Student: The target is UPF0102 protein SAMN04488698_101250 from Halobacteroidaceae, with this sequence: MLNKQELGKYGEEIATKYLKENSYQIVQRNYRCRFGEIDIIAYKDNYLIFVEVKTKQNDKFGSPQAEVNLRKQKKLQQLARYYISQNQDQNIDFRFDVIGIMYRGVEDYKLSHLENAFLV

The starting nanobody, numbered sequentially along its chain, is: QVQLVESGGGSVQAGGSLRLSCAASGRTSSIAFMAWFRQAPGKERENVAVIAKNGVLTYYAESVKGRFTISRDNAKNTVYLQMNSLKPEDTAVYYCAATTGSPYDLTDEESYNYWGQGTQVTVSS

In silico complex, binder last:
Amino acid sequence: MLNKQELGKYGEEIATKYLKENSYQIVQRNYRCRFGEIDIIAYKDNYLIFVEVKTKQNDKFGSPQAEVNLRKQKKLQQLARYYISQNQDQNIDFRFDVIGIMYRGVEDYKLSHLENAFLV
Amino acid sequence: QVQLVESGGGSVQAGGSLRLSCAASGRTSSIAFMAWFRQAPGKERENVAVIAKNGVLTYYAESVKGRFTISRDNAKNTVYLQMNSLKPEDTAVYYCAATTGSPYDLTDEESYNYWGQGTQVTVSS
């Protein structure tokens, strides 16, 4: 059984590997600013993609692991706009994705990827 | 099959500006991203900025945000780094890099398969 911090770290590594295997380019991981943090920022098909990773060890609640409550959605929207203002010199299309991971043990996990998990 | 040649390095007083250029030749149509990295004495090489082929995606390291601008002239196959408000800690060898494959991490030097020889930038106080 992993503690919460260890679980989050493994989940993020799994999500990063998945994204790379699916032709996403990783722009930045663990972005932090005064408004909060974003787990993974990726790029694919001219989209900047802000990814929230949700990792659980509990079999009872495995799906849909992709839901993000409205308060978190608003926070991520704020973070995305701030990030874009600091890094992008031109308009760029962007979206929010959620990757849910149910971790059951070493090399035993299930992954779901919800693209466009909520509106921009 | 891609050659990169940097130019524009030199010495400048703190607060000054320099513009680096990186001319690409060879099979340049396959380049997907270009980047600038730098290596200060005794330090590991670090990403400074990244730009996508179409110029839409840019990224800047925290230490250079607001001071440096990366840009691309696809007609000339050249990438620029405009460096303003230079500081002594910007002193480094600056390298141009390019990738043609499916890069994994745009700020990781291992994502880039083509590298220039580097150009020295020295900022005196």
């Amino acid at each position: 059984m992993l503690n919460k911090q260890e679980l989050g770290k493994y989940g993020e590594e799994i999500a990063t590997k998945y994204l790379k295997e699916n032709s996403y380019q990783i722009v930045q991981r663990n972005y932090r600013c005064r408004f909060g943090e974003i787990d993974i920022i990726a790029y694919k098909d001219n989209y900047l993609i802000f990814v929230e990773v949700k990792t659980k060890q509990n079999d009872k609640f495995g799906s849909p692991q992709a839901e993000v409550n409205l308060r978190k959605q608003k926070k991520l929207q704020q973070l995305a706009r701030y990030y874009i203002s600091q890094n992008q010199d031109q308009n760029i299309d962007f979206r929010f994705d959620v990757i849910g991971i149910m971790y059951r043990g070493v090399e035993d996990y299930k992954l779901s990827h919800l693209e466009n998990a909520f509106l921009v | 099959q891609v050659q990169l040649v940097e130019s524009g390095g030199g010495s400048v007083q703190a607060g000054g500006s320099l513009r680096l250029s990186c001319a690409a030749s060879g099979r340049t149509s396959s380049i997907a991203f270009m980047a600038w990295f730098r290596q200060a004495p005794g330090k590991e090489r670090e990403n400074v900025a990244v730009i996508a082929k179409n110029g839409v995606l840019t990224y800047y390291a925290e230490s250079v945000k607001g001071r440096f601008t990366i840009s691309r002239d696809n007609a000339k196959n050249t990438v620029y780094l405009q460096m303003n408000s230079l500081k002594p800690e910007d002193t480094a060898v600056y390298y141009c890099a390019a990738t043609t494959g499916s890069p994994y991490d745009l700020t990781d030097e291992e994502s880039y398969n083509y590298w220039g020889q580097g150009t020295q930038v020295t900022v005196s106080s």

All structures and binding effects here are computed predictions, not experimental findings.

Suppose the binder has aspartate in place of Ser102, in CDR3. Does it become a poorer binder?

Tutor: Yes, a poorer one, by prediction. Ser102 has no lasting contact with the target, while aspartate hydrogen-bonds to the target's Gln25. Burying a charge may cost more than that bond returns, but the contacts alone don't explain the loss. The starting design remains the current lead.

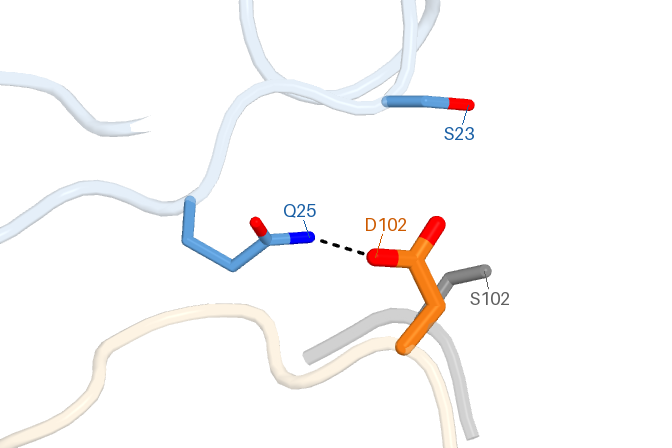
Aspartate in place of Ser102 beside target Ser23 and Gln25, with the old side chain gray, the new one orange and target residues blue. Dashes in these pictures mark polar contacts in a single prediction; the text goes by what most predictions agree on, which may be fewer bonds.

Student: What's isoleucine in place of Val56, in CDR2, likely to do to binding?

Tutor: Likely nothing. Both branched, hydrophobic side chains rest against the target's Ile92, and the extra carbon finds no new partner. Valine stays.

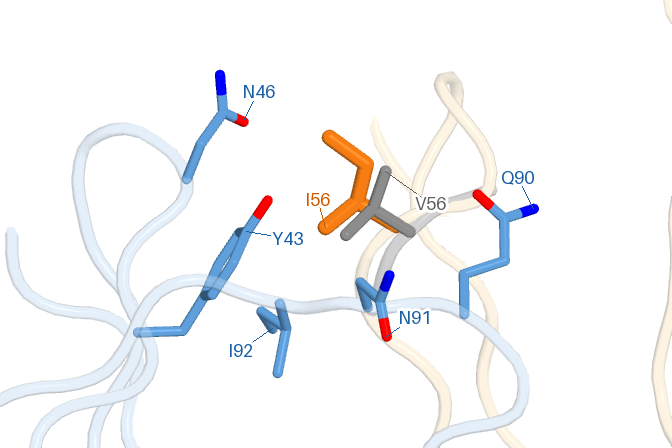
Isoleucine in place of Val56, with target Asn46 and Ile92.

Student: Does isoleucine in place of Phe33, in CDR1, reduce affinity?

Tutor: Yes, predicted affinity falls sharply. Phe33 lies against the target's Gln25 and Tyr43, and with isoleucine the complex cannot be modelled reliably. Being hydrophobic seems insufficient here: a broad, flat ring probably suits those amide and aromatic surfaces better.

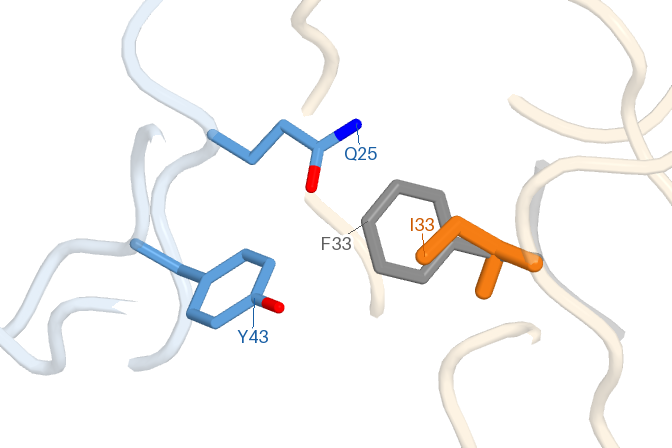
Isoleucine in place of Phe33, with target Gln25 and Tyr43.

Student: Is glycine in place of Phe33 a gain-of-affinity substitution?

Tutor: No, it greatly reduces computed affinity, and again no trustworthy binding arrangement emerges. Glycine leaves nothing to cover the target's Gln25 and Tyr43. Both mutants point to a need for the ring, so Phe33 stays.

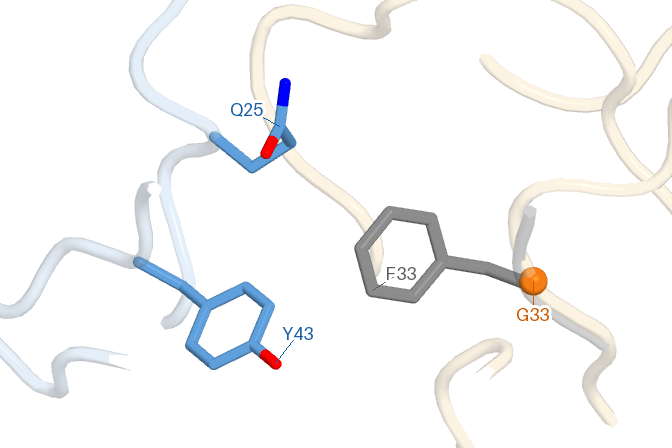
Glycine in place of Phe33, laid onto the earlier design's pose, with target Gln25 and Tyr43.

Student: Suppose lysine replaces Thr58, in CDR2. Is this a poorer binder?

Tutor: Yes, it is modelled as poorer. Thr58 hydrogen-bonds to the backbone of the target's Asn87 and Asp89, and its own backbone bonds to target Gln88. Lysine only grazes Asn87 and Asp89, and the binder's Tyr60 also loses its hydrogen bond to Asp89. A positive charge near an aspartate sounds attractive, but the long chain apparently cannot replace threonine's short, well-placed hydroxyl.

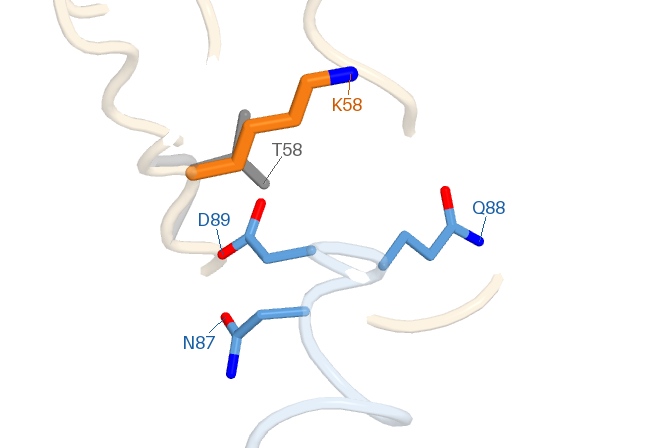
Lysine in place of Thr58, with target Asn87, Gln88 and Asp89.

Student: What are tryptophans in place of both Ala52 and Thr58, in CDR2, likely to do to binding?

Tutor: Likely diminish it greatly. Ala52 sits just within reach of the target's Tyr43, and Thr58 makes those hydrogen bonds, but the double mutant has no dependable modelled fit. Crowding is plausible, though this mutant cannot tell us which ring is responsible.

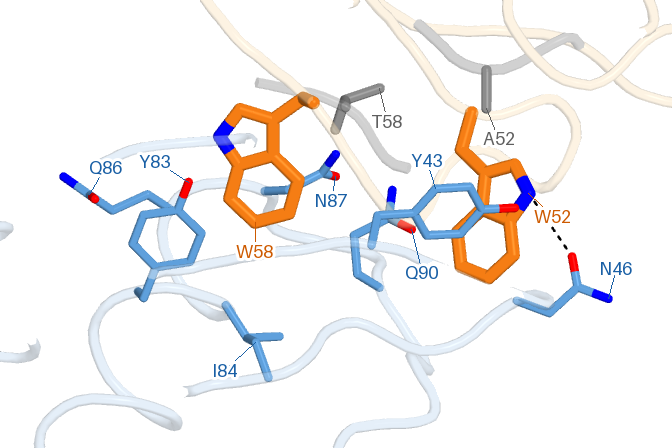
Tryptophans in place of Ala52 and Thr58, with target residues including Tyr43, Asn46 and Asn87.

Student: Does glycine in place of Val56 reduce affinity?

Tutor: No, it raises predicted affinity. Valine's contact with the target's Ile92 goes, and the glycine backbone hydrogen-bonds to target Asn46, which loses its bond to the binder's Asn54. Glycine may let the loop bend or approach in a way that neither valine nor isoleucine allows. This mutant becomes the current lead.

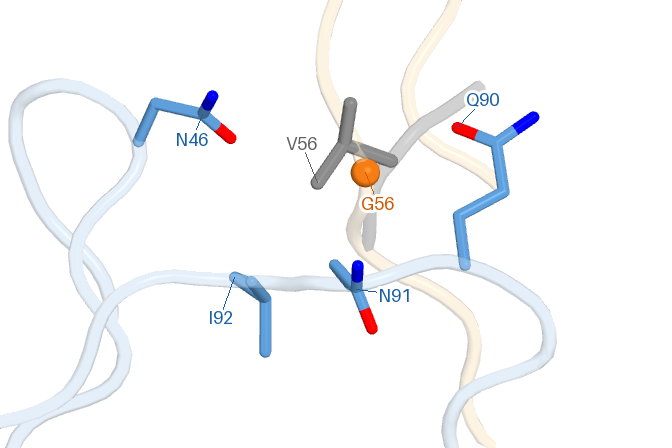
Glycine in place of Val56, with target Asn46 and Ile92.

Student: Is histidine in place of Thr58 a gain-of-affinity substitution?

Tutor: No, it reduces modelled affinity. Histidine leans on the target's Asp89 and hydrogen-bonds to it through both side chain and backbone, but threonine's bonds to target Asn87 and Gln88 are gone. As with lysine, a larger residue seems unable to tie that stretch together. Thr58 stays.

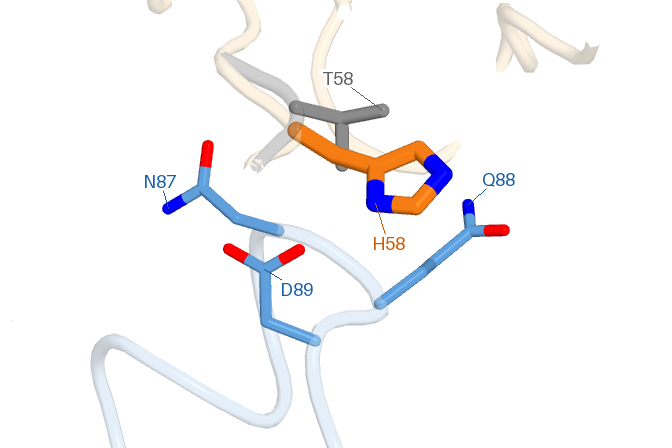
Histidine in place of Thr58, with target Asn87, Gln88 and Asp89.

Student: Suppose serine replaces Thr107, in CDR3. Does the binder get poorer?

Tutor: Yes, far poorer in the prediction. Threonine only brushes the target's Val27, and serine, a methyl group smaller, has no persistent contact. So small a change in contacts doesn't account for so large a drop. The current lead is unchanged.

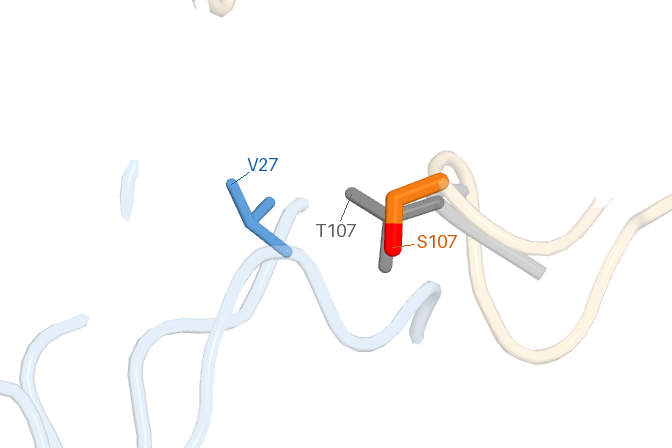
Serine in place of Thr107, with target Val27.

Student: What's leucine in place of Ala52 likely to do to binding?

Tutor: Likely diminish it severely. Alanine's methyl group just reaches the target's Tyr43, and with leucine no credible complex is predicted. This time position 52 changes alone, which suggests it has little room for bulk. Alanine stays.

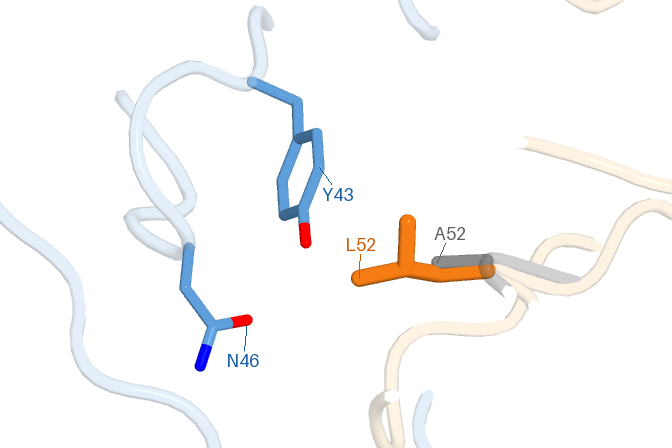
Leucine in place of Ala52, laid onto the earlier design's pose, with target Tyr43 and Asn46.

Student: Does arginine in place of Pro103, in CDR3, reduce affinity?

Tutor: No, it is predicted to raise it. Proline sits against the target's Gln25, whereas arginine makes only glancing contact with target Lys20, a like charge. Those contacts don't explain the gain, though releasing proline's rigid backbone might let CDR3 settle differently. Arg103 joins Gly56 in the current lead.

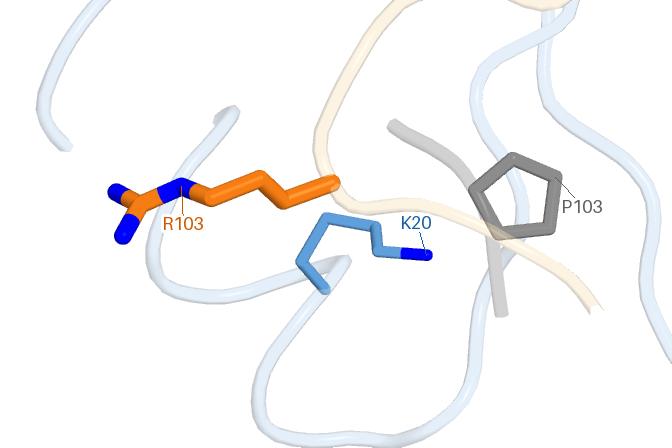
Arginine in place of Pro103, with the old binder laid onto the new pose and target Lys20 drawn.

Student: Is aspartate in place of Ser102, together with glutamine in place of Thr107, a gain-of-affinity change?

Tutor: Yes, computed affinity improves. In the current lead, Ser102 bonds through its backbone to the target's Gln25, and Thr107 skims target Val27 and Gln28. In the mutant, Asp102 has no stable contact, while the longer Gln107 hydrogen-bonds to the backbone of Val27.

Other contacts shift too. The binder's Gly101 gains a backbone bond to Gln25 as its Tyr104 loses one. Binder Tyr59 and Tyr104 settle against target Val27 and Lys20 respectively, while binder Ala52 and Lys65 come away from target Tyr43 and Gln86.

It is tempting to credit glutamine, since aspartate alone fared worse, but that was in a different background. Both substitutions enter the current lead, with the credit undivided.

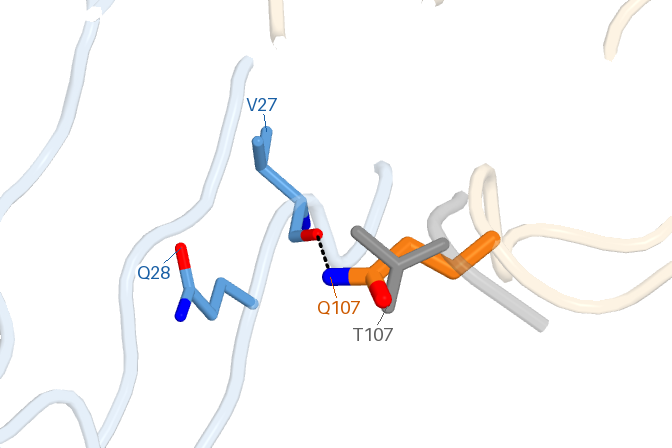
Glutamine in place of Thr107, with target Val27 and Gln28.

Student: Suppose glycine replaces Tyr104, in CDR3. Is the binder poorer?

Tutor: No, it is predicted to be about as good as before. The ring's contacts with the target's Lys20 and Ser23 disappear, as does the salt bridge from binder Asp105 to Lys20. The hydrogen bond between this position's backbone and that of target Ile26 survives, so the backbone may be what matters most here. The current lead keeps tyrosine.

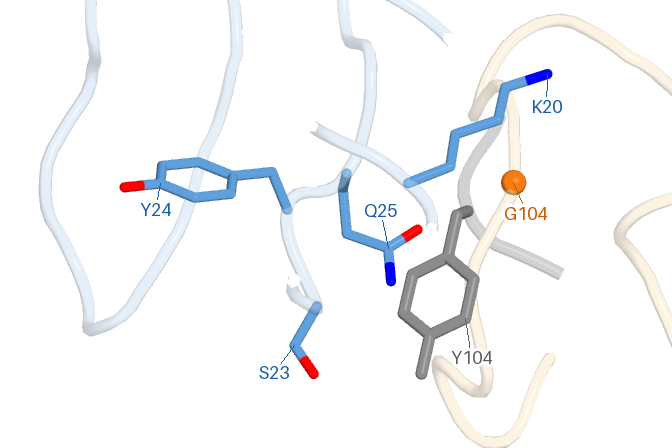
Glycine in place of Tyr104, with target Lys20, Ser23, Tyr24 and Gln25.

Student: What's proline in place of Glu109, in CDR3, likely to do to binding?

Tutor: Likely nothing. Neither residue keeps in contact with the target, and the loop appears to tolerate both the lost charge and the stiffer backbone. Glutamate stays.

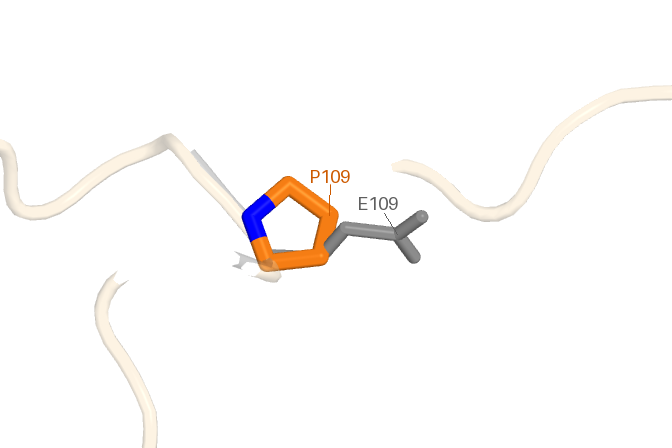
Proline in place of Glu109, with no target residue close enough to draw.

Student: Do serine in place of Gly101 and glycine in place of Tyr104, both in CDR3, reduce affinity?

Tutor: No, they leave predicted affinity about as it is. Ser101 keeps glycine's backbone bond to the target's Gln25. Gly104 keeps the bond to target Ile26 and adds backbone bonds to target Tyr24 and Gln25. Binder Asp102 now touches and hydrogen-bonds to target Ser23, and binder Arg103 rests on target Lys20. Against that, the tyrosine ring's contacts and the salt bridge from binder Asp105 are lost. The exchanges seem to cancel, and neither substitution is carried forward.

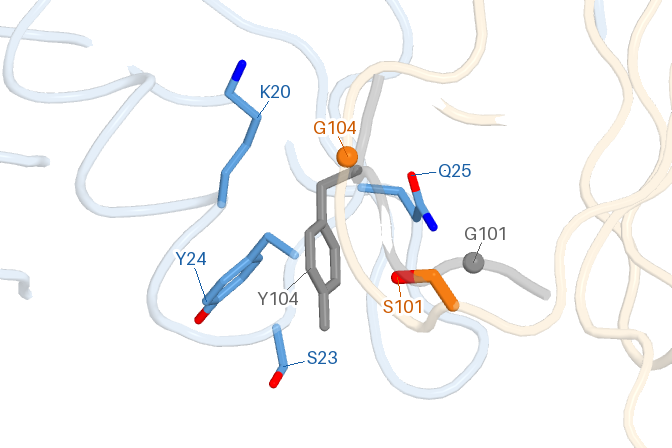
Serine in place of Gly101 and glycine in place of Tyr104, with target Lys20, Ser23, Tyr24 and Gln25.

Student: Is leucine in place of Ala32, in CDR1, a gain-of-affinity substitution?

Tutor: No, it reduces predicted affinity. Neither residue engages the target consistently, yet binder Gly101 loses its backbone bond to target Gln25, and binder Tyr104 leaves target Ser23. The added bulk may nudge CDR3 out of position. Alanine stays.

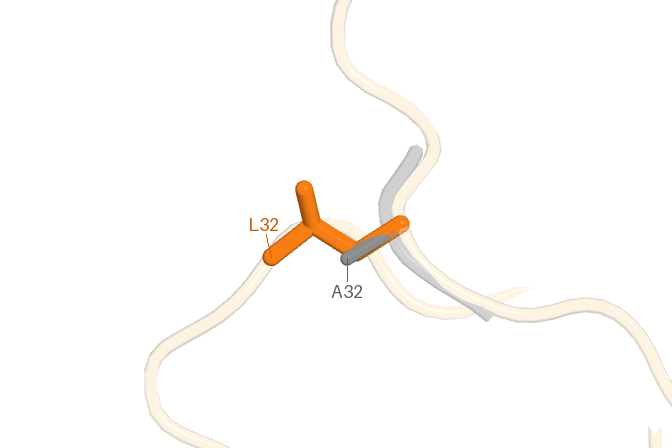
Leucine in place of Ala32, with no target residue close enough to draw.

Student: Which design comes out best overall?

Tutor: The one carrying Gly56, Asp102, Arg103 and Gln107. It is predicted to bind far better than the starting nanobody, with a confidently modelled interface. Its sequence is: QVQLVESGGGSVQAGGSLRLSCAASGRTSSIAFMAWFRQAPGKERENVAVIAKNGGLTYYAESVKGRFTISRDNAKNTVYLQMNSLKPEDTAVYYCAATTGDRYDLQDEESYNYWGQGTQVTVSS

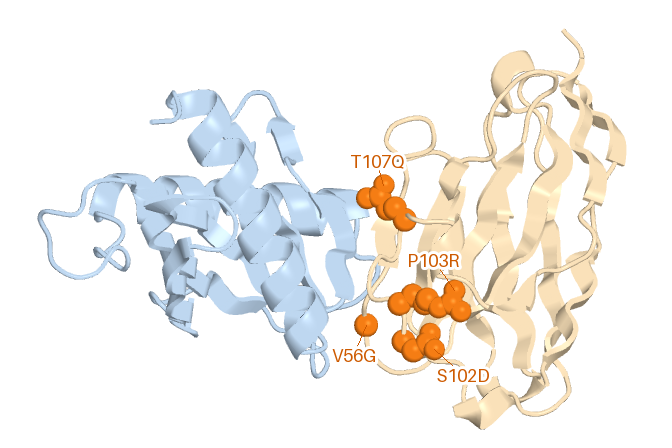
The whole final complex, with the target pale blue, the binder pale orange and side chains that differ from the start as orange spheres.

Student: So what does this target want from a binder?

Tutor: The predictions favor a CDR3 that hydrogen-bonds along the target's strand from Gln25 to Val27. The backbones of binder positions 104 and 106 pair with Ile26, that of 101 bonds to Gln25, and Gln107 reaches Val27's backbone. They favor arginine over proline at 103, and Asp102 and Gln107 as a pair. The ring of binder Tyr104 and the salt bridge from binder Asp105 appear dispensable.

Beside that strand, they favor the binder's aromatic Phe33 against target Gln25 and Tyr43. Binder Leu57 and Tyr59 also cover target Val27, although neither is varied here. In CDR2, they favor glycine at 56, its backbone bonding to target Asn46, and the compact, polar Thr58, which joins framework Tyr60 in holding the target's Asn87 to Asp89.

They argue against removing the ring at binder position 33, adding bulk at 32, 52 or 58, and shrinking 107 to serine. A new contact alone is no assurance of better predicted binding, so weigh it against whatever it displaces.